User: The target is an XRE family transcriptional regulator from Bifidobacterium pseudolongum.

Target sequence: MSETTTVSFRTDREVKEEAKALFESMGMDLSTALNVFLRQSILDNGMPFTIMRERPANIKARRQVDSA

Starting minibinder: SEEEEEEAERIARLVARLAEVLARFARAFLAYVAYHVAGSPVAVRAYRRAYPNEGENQRELQAVRRQLPGVTYTIDVVDKGDEIEVRVDYTPPQ

Computed backbone of the complex, before any changes:
């Protein structure tokens, strides 16, 4: 005998459609991609990858200054 | 018994917190993928809004999971069109 808890959220349509298109181009539907991601996040106790960090915006500006 | 009912209620609240954290992770993932694929200003802003407190979301996930030892649960995610639904099924303690 099991219980179910559900949380739903609305997404930015453009954001969802772009993500969906990416995974469908690889033969994977969005629900499957999200399931894999969340299960991995549980296993890792957090985001399962480190590429979430944004690169510093000043990298390009510094290169321009240095190359002058 | 009353003790069993109180424990079941506590577990239910913890599972609800887990589902909410997972929904935040799912939202951040969608924004991340769109940001890195499309590179559009809309996706960049959505990503920053969805994941402004990465460390806090991670700590909350850890905190909830530490309080759920011995509870078996499964997670499912469904694209329902205009919404994404995160479902957590679990067996209440006896």
């Amino acid at each position: 005998m099991s219980e179910t808890t559900t949380v739903s959220f609305r997404t930015d349509r453009e954001v969802k459609e772009e993500a969906k298109a990416l995974f469908e181009s690889m033969g994977m539907d969005l629900s499957t991609a999200l399931n894999v991601f969340l299960r991995q996040s549980i296993l890792d106790n957090g985001m399962p990858f480190t590429i979430m960090r944004e690169r510093p915006a000043n990298i390009k500006a510094r290169r321009q200054v240095d190359s002058a | 018994s009353e003790e069993e009912e109180e424990e079941a209620e506590r577990i239910a609240r913890l599972v609800a917190r887990l589902a909410e954290v997972l929904a935040r992770f799912a939202r951040a993932f969608l924004a991340y993928v769109a940001y890195h694929v499309a590179g559009s200003p809309v996706a960049v802003r959505a990503y920053r809004r969805a994941y402004p407190n990465e460390g806090e979301n991670q700590r909350e996930l850890q905190a909830v999971r530490r309080q759920l030892p011995g509870v078996t649960y499964t997670i499912d995610v469904v694209d329902k069109g205009d919404e994404i639904e995160v479902r957590v099924d679990y067996t209440p303690p006896q």

All structures and binding outcomes here come from computational prediction, and none has been measured in an experiment.

What does V77I do in the first step?

Reply: V77I leaves predicted binding essentially unchanged. On the binder's first strand, V77 lies against target L34, N35 and L38. Isoleucine trades L38 for S31, and the backbone hydrogen bond moves from N35 to S31. The extra carbon seems to shift contacts without improving the fit, so the starting design remains the current lead.

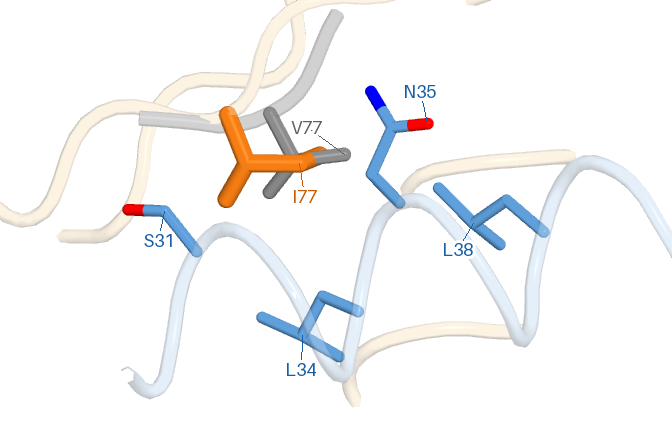
V77I beside target S31, L34, N35 and L38, with the old side chain gray, the new one orange and target residues blue. In every panel, a dashed line is a polar contact in that particular model; some don't hold up in repeat predictions, and the text doesn't count them.

User: What about P92G, near the binder's C-terminus?

Reply: P92G is predicted to be tolerated, with no real gain. Proline rests against target E3, whereas the more flexible glycine only grazes M1. This suggests that the proline contact matters little. The mutation is not kept.

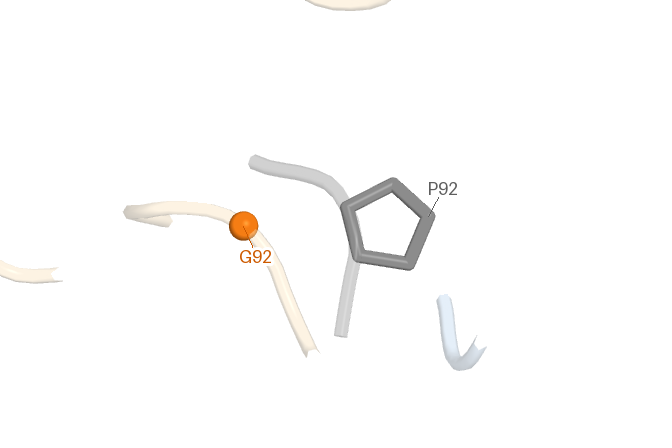
P92G, with the old binder laid onto the new pose and no target residue close enough to draw.

User: How does A26I in the first helix fare?

Reply: A26I is expected to help a great deal. Alanine touches target F9 and L38, and isoleucine keeps both while reaching L34. The larger branched side chain probably fills space that a methyl group leaves empty among these hydrophobic residues. Binder R27 also gains a hydrogen bond to the backbone of target R10, though a few neighboring contacts fade. This design becomes the current lead.

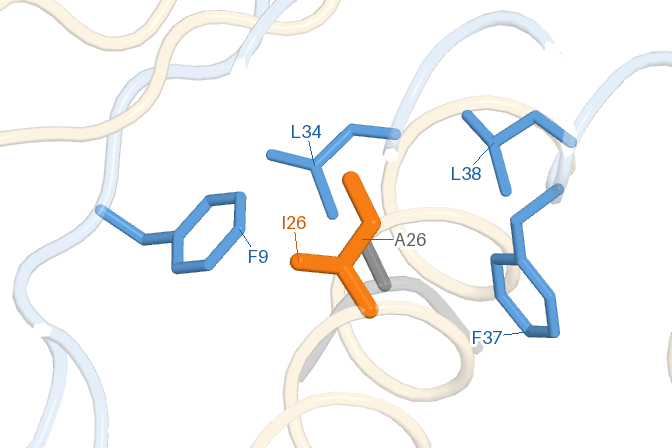
A26I with target F9, L34, F37 and L38.

User: And P52D in the second helix?

Reply: Predicted binding is improved with P52D. Neither residue makes steady contact with the target, and small gains and losses elsewhere offer no clear explanation. Replacing proline restores a backbone NH and may let the helix settle differently, but that is only an inference. P52D joins A26I in the current lead.

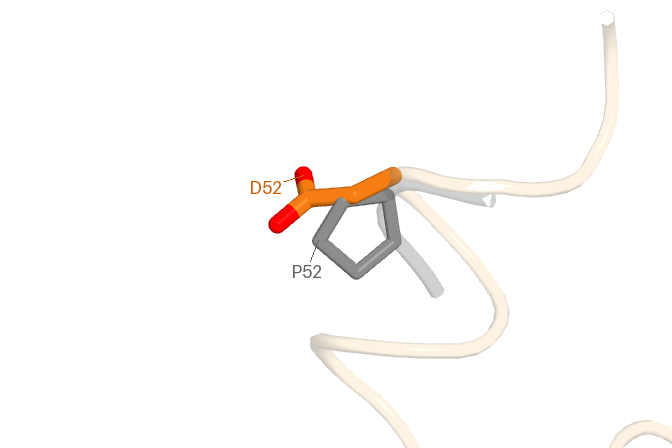
P52D, with no target residue near enough to be drawn.

User: The next step is L61F. What happens?

Reply: With L61F, predicted binding stays about the same. Leucine in the second helix touches only target N45, while the phenylalanine ring also covers S41, I42 and G46. The broader contact brings no evident benefit here, and the current lead keeps leucine.

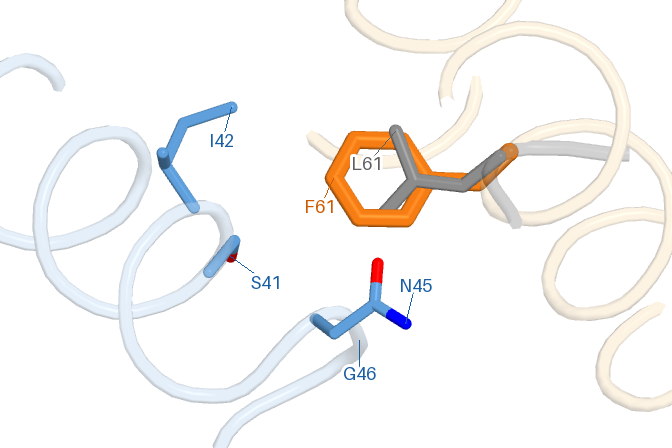
L61F with target S41, I42, N45 and G46.

User: What is the effect of F29M?

Reply: F29M is expected to hurt. From the first helix, F29 meets target F23, L34, F37 and F49, a largely aromatic cluster. Methionine loses F49, and binder Y47 loses its hydrogen bond to the backbone of target M52. A broad, rigid ring probably spans this cluster better than a slim, flexible chain. F29 stays.

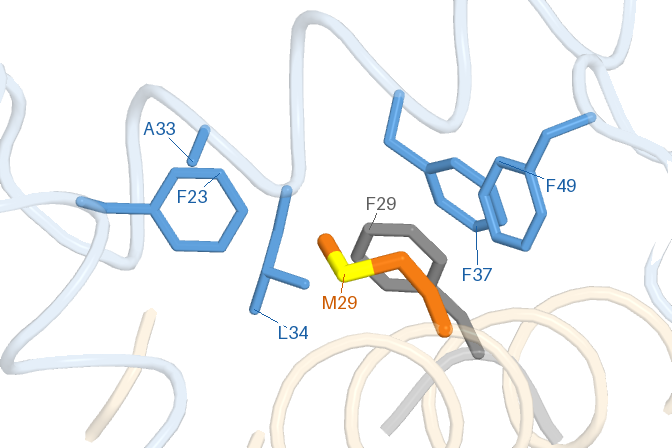
F29M with target F23, A33, L34, F37 and F49.

User: How about L22M in the same helix?

Reply: L22M makes no appreciable difference to predicted binding. Leucine contacts target L38, and the longer methionine extends to I42 as well. Either hydrophobic side chain appears adequate for this patch, so the current lead stands.

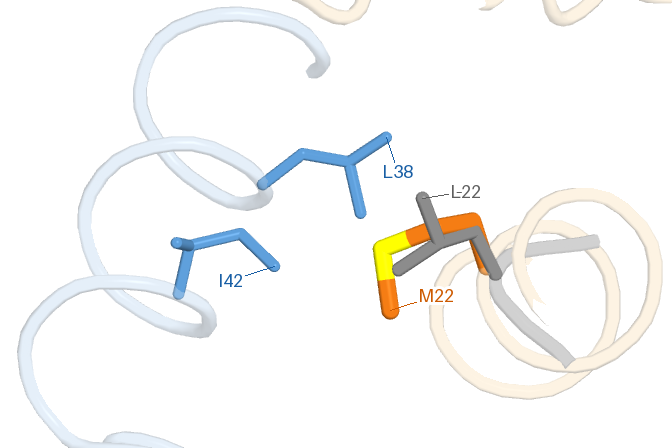
L22M with target L38 and I42.

User: What comes of A16R/E54Q/Q58N/L61F together?

Reply: The A16R/E54Q/Q58N/L61F design is expected to be a stronger binder. In the first helix, R16 settles against target T5, which alanine hardly reaches. In the second, Q54 keeps the contact with target I51 and adds a hydrogen bond to its backbone, something an amide can donate and a charged glutamate cannot. N58 retains the hydrogen bond to the backbone of target M47 but gives up G46, and F61 again spreads over S41, I42, N45 and G46. Binder R48 also gains a salt bridge with target E54.

L61F alone is neutral in the predictions, so the gain presumably involves the other mutations or the combination, and none can be credited individually. All four enter the current lead.

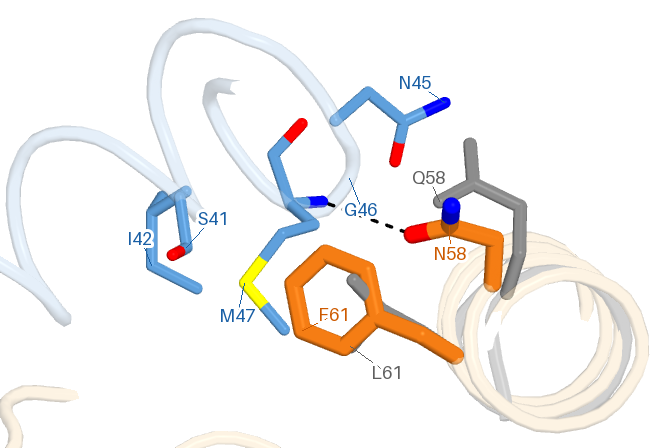
L61F and Q58N with target S41, I42, N45, G46 and M47.

User: What does Y32L do?

Reply: Y32L is predicted to be tolerated, without an advantage. Both tyrosine and leucine lean from the first helix onto target F49, so nonpolar contact seems sufficient here, with no need for the ring or hydroxyl. The current lead retains Y32.

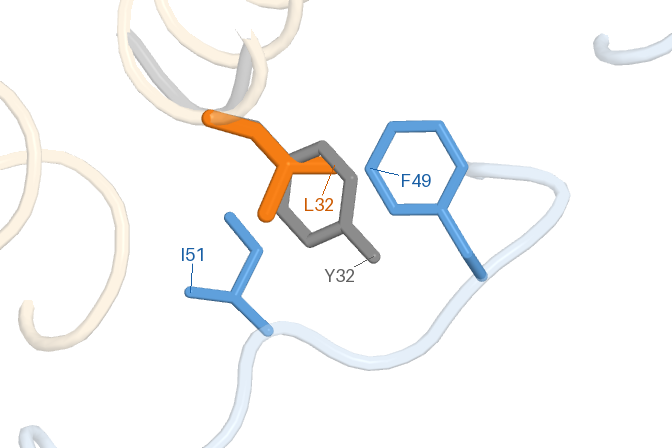
Y32L with target F49 and I51.

User: And F29S/L30F/A31V/A34V, all in the first helix?

Reply: F29S/L30F/A31V/A34V is predicted to impair binding severely. Small, polar S29 keeps target F37 but loses F23, L34 and F49. Binder F30 adds target A19 and L34 to the leucine's contacts, V34 reaches beyond V15 to E18 and A19, and position 31 still only brushes V15. Binder V33 loses target F23.

Emptying the aromatic cluster is a likely cause, consistent with F29M, although crowding by the larger neighbors could contribute. None of these mutations is kept.

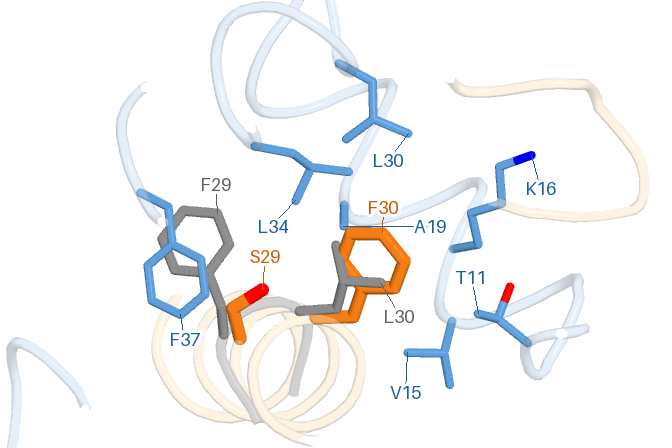
L30F and F29S with target T11, V15, K16, A19, L30, L34 and F37.

User: What about V44H in the second helix?

Reply: Predicted binding is about unchanged by V44H. Valine only skims target E54, and histidine finds no steady partner. Nearby, binder S40 swaps its hydrogen bond with target E18 for simple contact. Position 44 looks peripheral, and the current lead is unaltered.

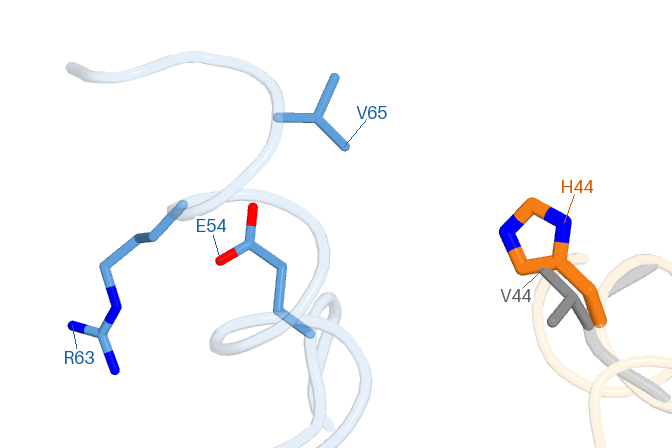
V44H with target E54, R63 and V65.

User: How does Q54M/N58S/F61A/G81N turn out?

Reply: Q54M/N58S/F61A/G81N is expected to be a much weaker binder. M54 and S58 lose the hydrogen bonds to the backbones of target I51 and M47, instead touching F49 and, for M54, M52. A61 leaves the surface around target I42 and N45 altogether, and binder F25 loses S41 and G46. In the loop between the strands, N81 preserves glycine's backbone hydrogen bond to target K16.

The second helix appears to lose both polar anchors and hydrophobic cover, but the individual effects cannot be separated. The current lead is retained.

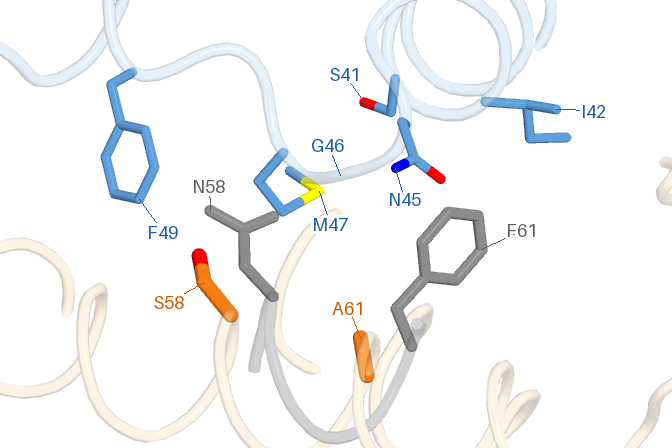
F61A and N58S with target S41, I42, N45, G46, M47 and F49.

User: What follows from F29I/A43G/R65Y/D79N?

Reply: Predicted binding is reduced with F29I/A43G/R65Y/D79N. I29 picks up target M47 but loses F23. In the second helix, Y65 still touches target I42 but lacks arginine's hydrogen bonds to N45 and the I42 backbone. On the first strand, neutral N79 forms a hydrogen bond with target K16 in place of aspartate's salt bridges to K16 and K20. Position 43 has little contact either way.

Losing the ring, the hydrogen bonds or the charge pairing could each matter, and this step does not distinguish them. The set is dropped.

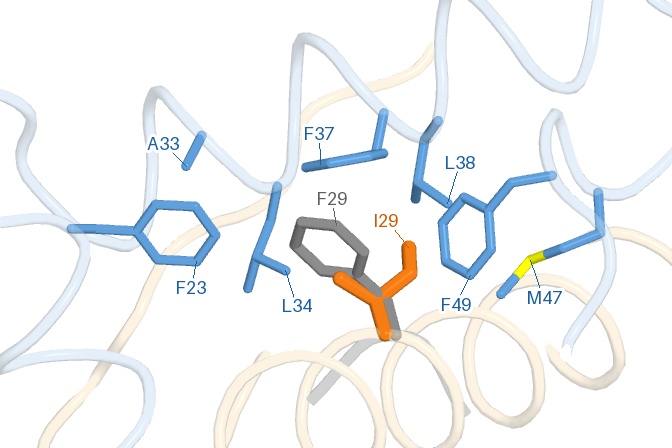
F29I with target F23, A33, L34, F37, L38, M47 and F49.

User: And V86L on the second strand?

Reply: V86L is expected to neither help nor hurt. Both residues pair with target V7 through backbone hydrogen bonding, which probably explains why this modest side-chain change matters so little. Valine stays in the current lead.

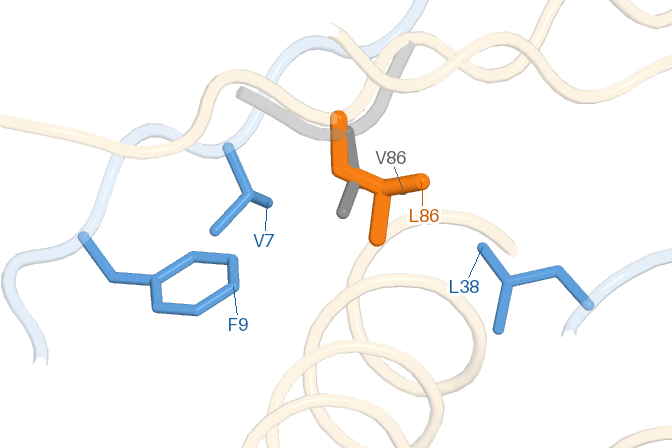
V86L with target V7, F9 and L38.

User: What about A23E/R27I/V44T/R48V?

Reply: A23E/R27I/V44T/R48V leaves predicted binding roughly where it is. In the first helix, E23 and I27 both maintain contact with target F9, though isoleucine cannot make arginine's hydrogen bond to the R10 backbone. In the second, T44 and V48 have no steady partners, so the salt bridge to target E54 disappears. Those polar links seem dispensable, unless the mutations offset one another. The set is not carried forward.

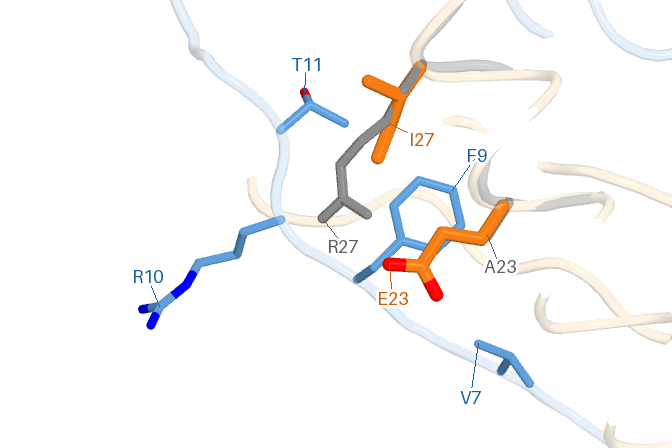
R27I and A23E with target V7, F9, R10 and T11.

User: What does A19L do?

Reply: A19L is predicted to be tolerated but no better. Alanine in the first helix touches target V7, and leucine extends along that strand to T5 and T6. Meanwhile binder L22 loses target L38, which may cancel any benefit. The current lead keeps A19.

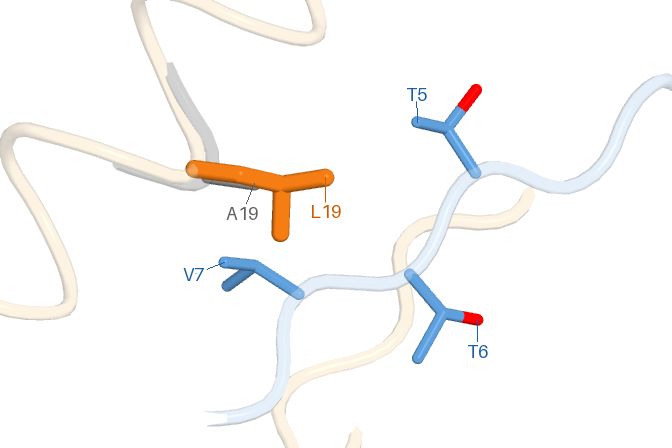
A19L with target T5, T6 and V7.

User: Which design is best overall, and what does this target want from a binder?

Reply: The best carries A16R/A26I/P52D/E54Q/Q58N/L61F and is expected to be a far stronger binder than the starting design, with a confidently predicted interface.

Final sequence: SEEEEEEAERIARLVRRLAEVLARFIRAFLAYVAYHVAGSPVAVRAYRRAYDNQGENNREFQAVRRQLPGVTYTIDVVDKGDEIEVRVDYTPPQ

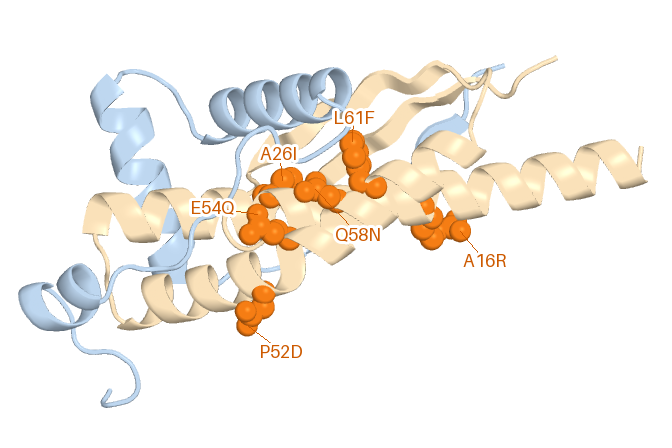
The whole final complex, with the target pale blue, the binder pale orange and side chains that differ from the start shown as orange spheres.

The predictions favor a well-filled hydrophobic core along the binder's first helix. Position 26 does much better with isoleucine than alanine against target F9, L34 and L38. Position 29 favors phenylalanine among target F23, L34, F37 and F49, since every design replacing it fares worse. Binder F25 and V33 flank this core, while positions 22 and 32 accept other hydrophobic residues.

Around the core, the favored design pairs its second strand with the target backbone from E3 to F9. Its second helix offers hydrogen-bond donors at 54, 58 and 65 to the backbones of target I51, M47 and I42, with a large hydrophobic residue at 61. Binder D79 complements target K16 and K20. Support for these side chains comes mostly from combined mutations, so their separate importance is uncertain. Aspartate is also preferred to proline at 52, despite making no steady contact.

The predictions argue against removing the ring at 29 or stripping the second helix of its hydrogen bonds and bulk together. They give little reason to add size at 19, 44, 77 or 86, so extra bulk seems most useful where there is hydrophobic space to fill.